A nanobody against a YybH family protein from Williamsia

An aspartate sits between a proline and a short run of other loop residues, offering a negative charge at an otherwise largely hydrophobic site. The site also takes in a helix and a strand, and belongs to a YybH family protein from Williamsia, of which the sequence may be a single domain. Our binder is a nanobody of 115 residues. The structures and binding effects that follow may be plausible, but all are computed and none is measured.

Target sequence: MTVTDHTAAVLDVHELHHRWEAAFNAGDIDAMMAMYTDDAVIVPGPGAPEVRGTDAIRQALVDFVALGGTIHGTDRFWLVAGDLALGSGAHQMTGAHAPDGTPIDLHGITCEIAVRGDDGAWRFLIDHPFGGSDQG

Starting nanobody: QVQLVESGGGLVQAGGSLRLSCAASGFTGPIFVMAWYRQAPGKEREWVAAIIALNGETKYADSVKGRFTISRDNAKNTVYLQMNSLKPEDTAVYYCYVFSSREYWGQGTQVTVSA

Here is the predicted structure of the unmutated complex.
Amino acid sequence: MTVTDHTAAVLDVHELHHRWEAAFNAGDIDAMMAMYTDDAVIVPGPGAPEVRGTDAIRQALVDFVALGGTIHGTDRFWLVAGDLALGSGAHQMTGAHAPDGTPIDLHGITCEIAVRGDDGAWRFLIDHPFGGSDQG
Amino acid sequence: QVQLVESGGGLVQAGGSLRLSCAASGFTGPIFVMAWYRQAPGKEREWVAAIIALNGETKYADSVKGRFTISRDNAKNTVYLQMNSLKPEDTAVYYCYVFSSREYWGQGTQVTVSA
Repeated sequence: MTVTDHTAAVLDVHELHHRWEAAFNAGDIDAMMAMYTDDAVIVPGPGAPEVRGTDAIRQALVDFVALGGTIHGTDRFWLVAGDLALGSGAHQMTGAHAPDGTPIDLHGITCEIAVRGDDGAWRFLIDHPFGGSDQG
Repeated sequence: QVQLVESGGGLVQAGGSLRLSCAASGFTGPIFVMAWYRQAPGKEREWVAAIIALNGETKYADSVKGRFTISRDNAKNTVYLQMNSLKPEDTAVYYCYVFSSREYWGQGTQVTVSA
């Protein structure tokens, strides 16, 4: 069995959503964490409190992966200015369920800020997967 | 520590209304599902309504569609069940359910609908 290294640097910001999606769908928490800056902020869902710090972000990603769903998405845009990028994507998660069997099928429009580090790698600084979505 | 506190139950005449509340606190991560279940004496616990917290989609059991409305105050992590046109067969203990990192259940609140 070949282990795919999902932690490879993302040198083109236009690949950031795809790489994150691949890591999520593989359940590779370490690969996902490598795509966030140390001071990143995420909002893991509508009305959810913001989450800061590596341990808390890791736990949120673990919980999200544990739903058992698959994420598919397309970029809406990336607007790059120097070492900053404003991004948005349309995504859906299918096949996720609560333990009681309630289906958790989601779709949304993201709003993200990514930054290019000294190593040339782009990482999320702000990740709001529903920042462009309605509240239902 | 996680707490679920239900309120709003009581005795009401058939055709009346009640509003249940469940205040969820102590969560440090996302809440994925908030729901109401009910259990009548001698019956199995049954699902009533759910809201998918990430996108706000609501779902209802057929027996309550058009009469009950589930809603959420995202700022307070509070879920509500507005129950209108109540019938004696709605008499039950109503339980709050939250799924986050695991399942959480409230203690229940009694709803009694008199003929």

Numbering runs sequentially along each chain, without an antibody scheme. In the binder's CDR1, P30 touches target P44, F32 lies against the target helix at D63, F64 and L67, and V33 meets target T102 and I104. CDR2 supplies L54 and N55 beside the target strand, and CDR3 supplies F99 and E103 beside the target loop. That loop's aspartate, D100, takes a hydrogen bond from the binder's framework Y37 and touches its CDR3 Y97.

Replacements are always in the binder. Each candidate is built on and compared with the reference, the best design so far, which at first is the starting nanobody.

What happens with Y to E at position 97 and E to F at position 103, both in CDR3? Result: the predicted effect is strongly negative. The original residues touch target D100 and P99 respectively, but the candidate cannot be placed reliably. A glutamate near D100 would bring like charges together, a plausible cause that cannot be separated from the other replacement.

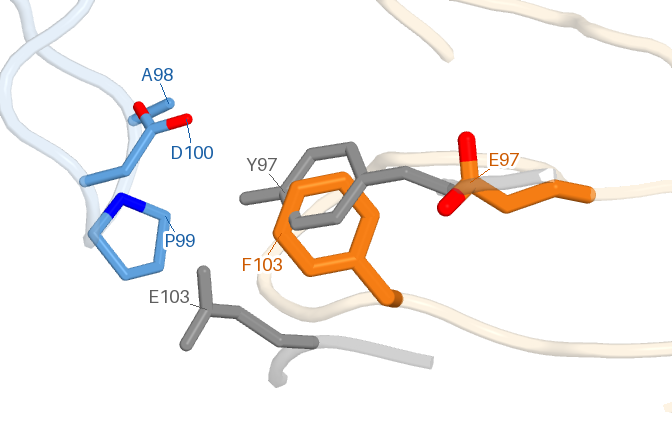
Y to E at position 97 and E to F at position 103 near target A98, P99 and D100, with old side chains gray, new ones orange and target residues blue. Here and below, any dashes link polar atoms that lie close in one sampled model; only those that persist from model to model count as bonds in the text.

How about L to F at position 54 with F to Q at position 99? Result: predicted binding is greatly reduced, with no dependable pose. In the reference, binder L54 nestles against target G45, P46, F64, L106 and F130, while binder F99 covers target L67, A98, P99 and I104. A rigid ring may crowd the first patch, and a polar amide is probably a poor cover for the second.

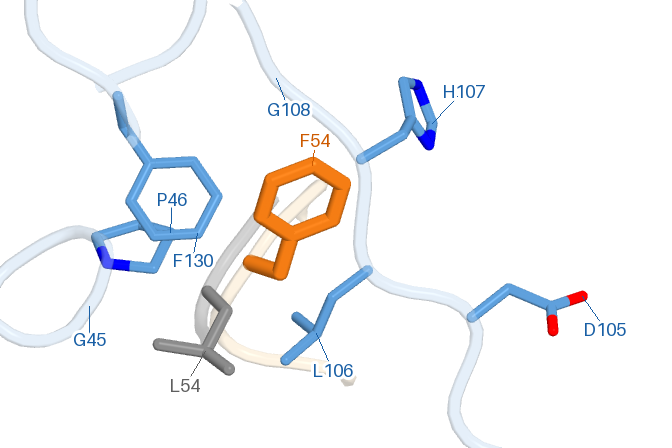
L to F at position 54, with target G45, P46, L106 and F130.

Suppose both side chains shrink, with L to A at position 54 and F to N at position 99? Result: this scores far below the reference. No convincing complex emerges. Alanine and asparagine offer much less nonpolar surface than the residues they replace, so both patches would probably be left underfilled.

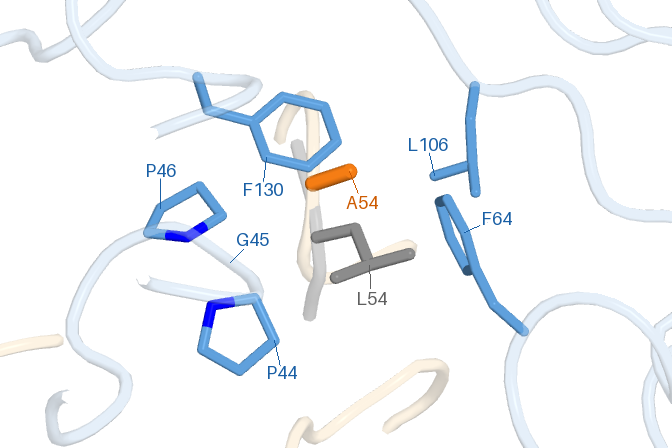
L to A at position 54, with target P46, F64, L106 and F130.

What of L to W at position 54 with E to L at position 103? Result: the pair is predicted to be very damaging, and its placement is uncertain. Tryptophan may be too bulky for the leucine's niche. However, the binder also loses the charged side chain beside target P99, so the blame cannot be assigned.

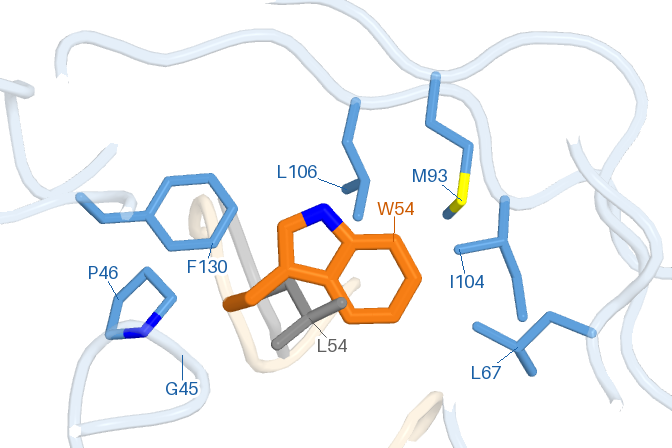
L to W at position 54, laid onto the earlier design's pose, with target G45, P46, L106 and F130.

What follows from P to F at position 30 and L to M at position 54? Result: the candidate comes out ahead in the prediction. Where proline touched only target P44, binder F30 also reaches A60 and F64 on the target helix. Binder M54 keeps target F64, L106 and F130 but lets go of G45 and P46. The ring's wider hydrophobic reach is a likely source of the gain, though it is not tested alone. Both replacements enter the reference.

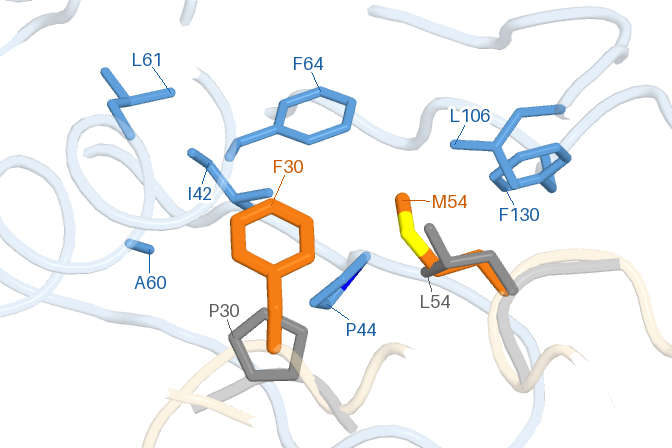
P to F at position 30 and L to M at position 54, with target P44, A60, F64, L106 and F130.

Now consider F to N at position 99 with S to I at position 101: what would you expect? Result: the predicted effect is sharply negative, and no pose can be trusted. Binder S101 only grazes target D63, and isoleucine offers that charge no partner. Every candidate that makes binder position 99 polar has fared badly, which suggests that its ring matters for covering target L67 and I104.

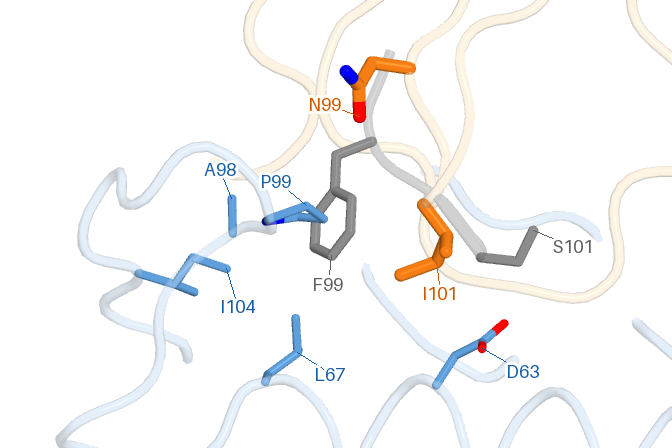
F to N at position 99 and S to I at position 101, with target D63, L67, P99 and I104.

What if one ring is exchanged for another, with F to Y at position 32 and Y to H at position 97? Result: the candidate falls far behind in the prediction, without a settled binding position. The added hydroxyl may be hard to accommodate where binder F32 meets the target helix, and histidine may not reproduce tyrosine's fit against target D100. Even chemically modest replacements can be costly together.

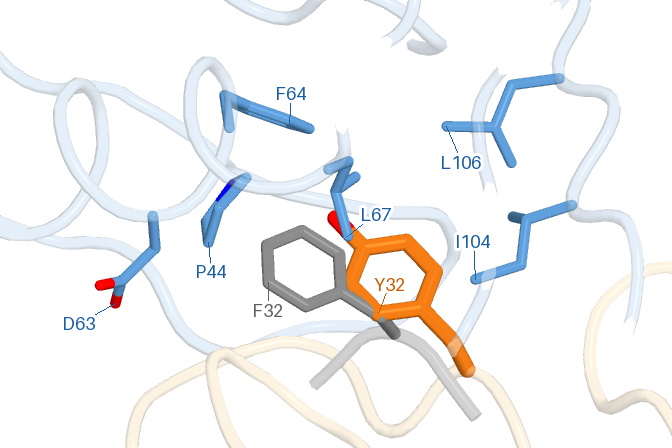
F to Y at position 32, with target D63, F64 and L67.

Where do M to L at position 54 and N to Q at position 55 lead? Result: predicted binding is improved. Binder L54 retains target F64 and L106, though not F130. Binder N55 hydrogen-bonded to the backbone of target D105; the longer Q55 bonds to the backbone of H107 instead, still resting on L106. Its extra reach may suit this strand. Meanwhile, binder F30 trades target A60 for A48, and binder V33 picks up target T102. This candidate becomes the reference.

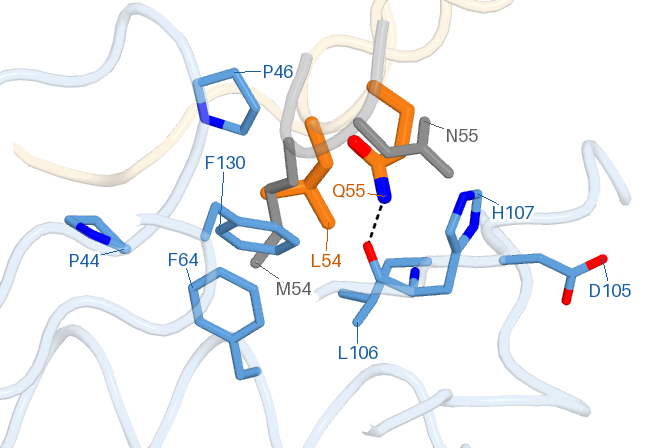
M to L at position 54 and N to Q at position 55, with target F64, D105, L106 and H107.

How does F to D at position 30 fare with L to M at position 54? Result: it scores below the reference. Binder M54 adds target G45, P46 and F130, while D30 keeps target P44 and F64 but loses A48. Since methionine appeared in an earlier improvement, the likelier problem is a charge placed against nonpolar surface.

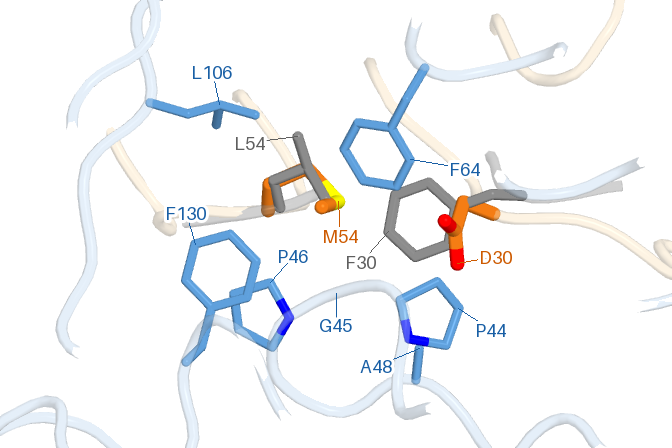
F to D at position 30 and L to M at position 54, with target P44, A48, F64 and L106.

What about F to M at position 30 and Y to K at position 97? Result: the predicted effect is negative. Binder K97 forms a salt bridge with target D100, but binder E103 now lies close to that same negative charge. Binder M30 loses target A48, and V33 loses target T102. The salt bridge apparently does not make up for these changes.

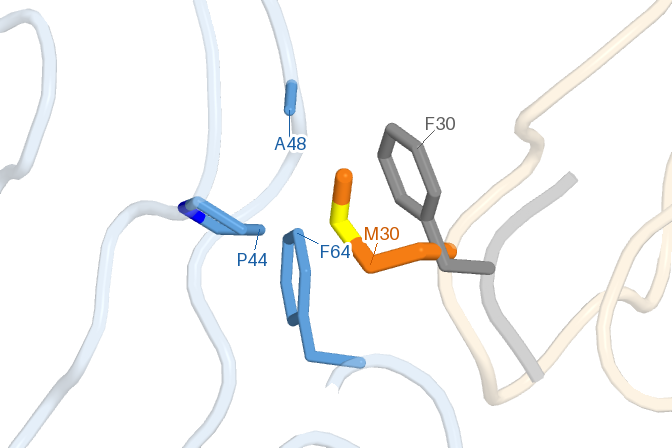
F to M at position 30, with target P44, A48 and F64.

Take F to L at position 32 and E to L at position 103: which way does it go? Result: predicted binding drops steeply, and the complex has no reliable arrangement. In this reference, binder F32 spans target D63, F64, L67 and I104, a surface leucine may be too small to cover. The lost glutamate beside target P99 could also contribute.

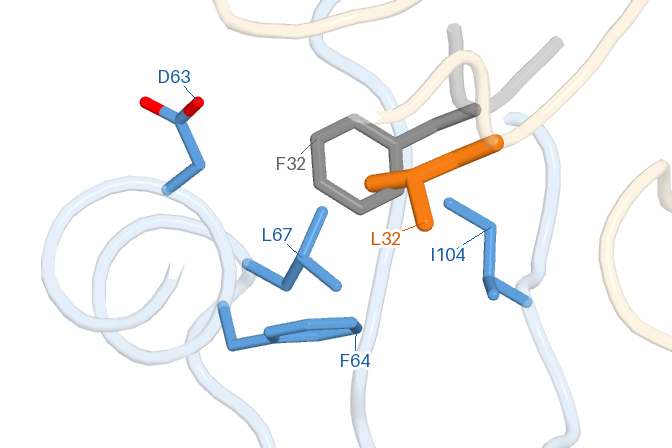
F to L at position 32, with target D63, F64, L67 and I104.

And F to W at position 32 with E to D at position 103? Result: the pair is predicted to be damaging. Binder W32 gains target L106 but leaves D63, while binder L54 moves off target F64 and onto P46. Binder D103 still touches target P99. The larger ring may be displacing its neighbor from a useful contact.

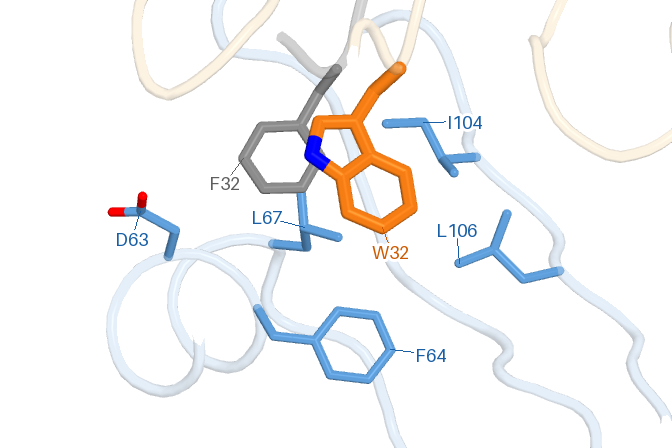
F to W at position 32, with target D63, F64, L67, I104 and L106.

What comes of A to P at position 53 and S to R at position 101? Result: the candidate scores far above the reference. Where serine merely brushed target D63, binder R101 lies along Q59 and D63 and forms a salt bridge with the latter. Binder Q55 gains packing and a further hydrogen bond with target H107. Binder F30 returns from target A48 to A60, and F32 loses target I104.

Neither residue at binder position 53 makes lasting target contact, although proline may stiffen CDR2. The charge pairing is the most visible explanation, but the two replacements share the credit, and both pass into the reference.

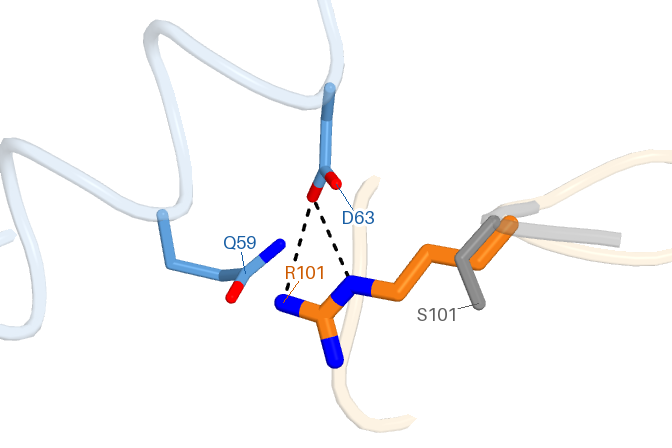
S to R at position 101, with target Q59 and D63.

What do A to Y at position 50 and L to Y at position 54 do to CDR2? Result: the predicted effect is heavily negative. Binder Y50 presses on target T102, which alanine scarcely reached. Binder Y54 abandons target F64 and L106 for P44, G45, P46 and F130. Binder F30 also leaves target F64, and Q55 loses a hydrogen bond to target H107 while gaining one to the D105 backbone. The added bulk seems to shift the interface out of register.

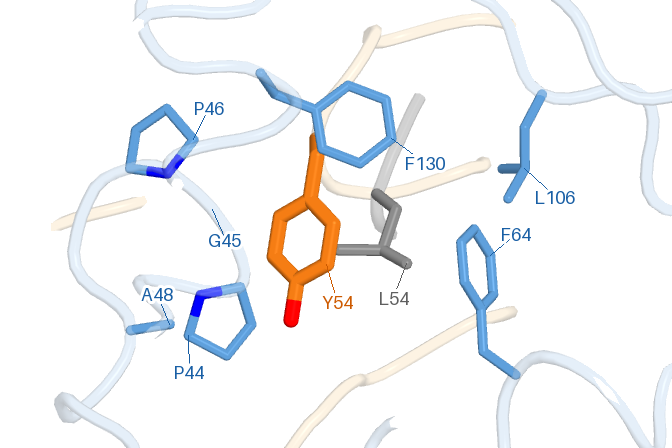
L to Y at position 54, with target P44, P46, F64, L106 and F130.

How do F to V at position 30 and I to R at position 52 compare with the reference? Result: they come out far behind in the prediction, yielding no credible pose. Valine probably cannot span target P44, A60 and F64, and arginine brings a charge to where binder I52 rests on hydrophobic target I104.

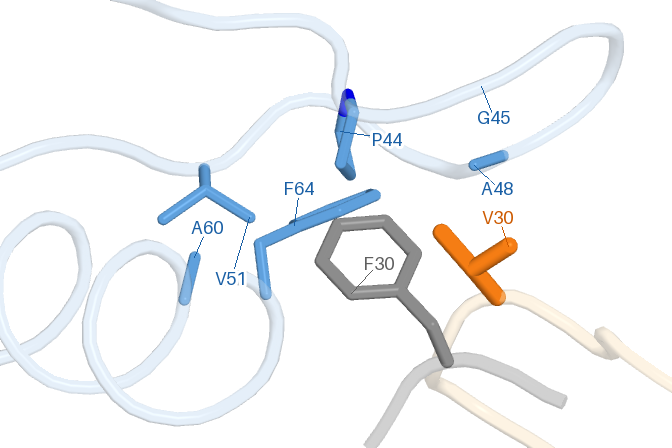
F to V at position 30, with target P44, A60 and F64.

What is the outcome of F to Q at position 30 and Y to R at position 97? Result: predicted binding is reduced. Binder Q30 only skims the surface around target P44 and F64. Binder R97 both packs against target D100 and forms a salt bridge with it, but binder Y37 loses its packing there. As with lysine, the new charge pair comes with the loss of the ring at position 30, so its own worth remains unknown.

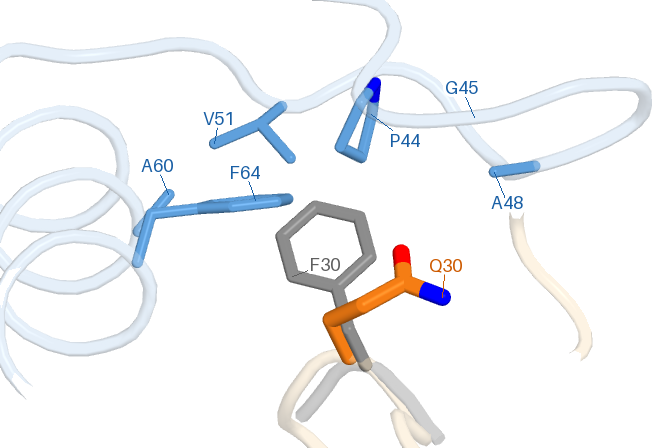
F to Q at position 30, with target P44, G45, A48 and F64.

What happens with I to F at position 52 and E to D at position 103? Result: the candidate scores well below the reference, by a large margin. Binder F52 keeps target I104 and adds T102, which binder V33 loses, while binder D103 stays on target P99. These small contact changes do not explain so large a drop.

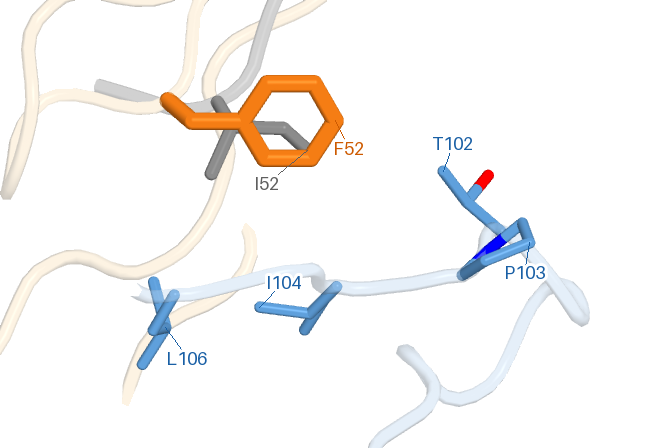
I to F at position 52, with target T102, P103 and I104.

The best design overall is the reference that gained proline at position 53 and arginine at position 101. It scores far above the starting nanobody and has a confidently predicted interface. It carries P to F at position 30, A to P at position 53, N to Q at position 55 and S to R at position 101, with position 54 back at leucine.

Final nanobody: QVQLVESGGGLVQAGGSLRLSCAASGFTGFIFVMAWYRQAPGKEREWVAAIIPLQGETKYADSVKGRFTISRDNAKNTVYLQMNSLKPEDTAVYYCYVFSRREYWGQGTQVTVSA

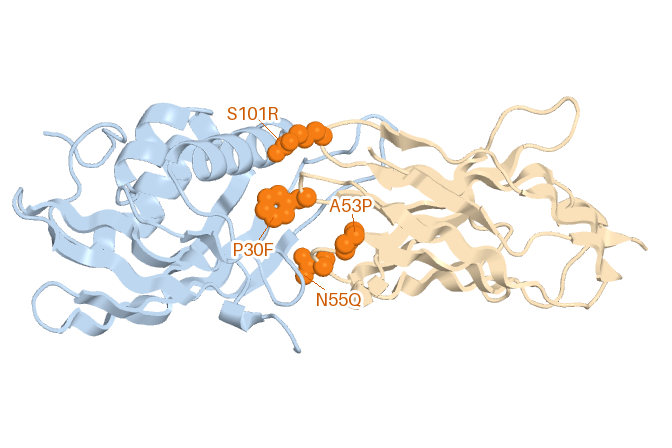
The whole final complex, with the target pale blue, the binder pale orange and side chains that differ from the start as orange spheres.

What, then, does this target want? The predictions favor hydrophobic cover around target F64, L67, I104 and L106, supplied by phenylalanines at binder positions 30, 32 and 99 and aliphatic side chains at 33, 52 and 54. At the edges, they favor binder R101 opposite target D63, introduced together with P53, and binder Q55 hydrogen-bonding to target H107. Binder Y37 and Y97 attend to target D100, and binder E103 stays beside target P99.

The predictions disfavor aromatic bulk at binder positions 50, 52 and 54, alanine at 54, polar residues at 30 and 99, and a charge at 52. No candidate altering binder position 32, 97 or 103 comes out ahead, even with a salt bridge to target D100. Because every replacement arrives with a partner, these preferences are inferences from pairs.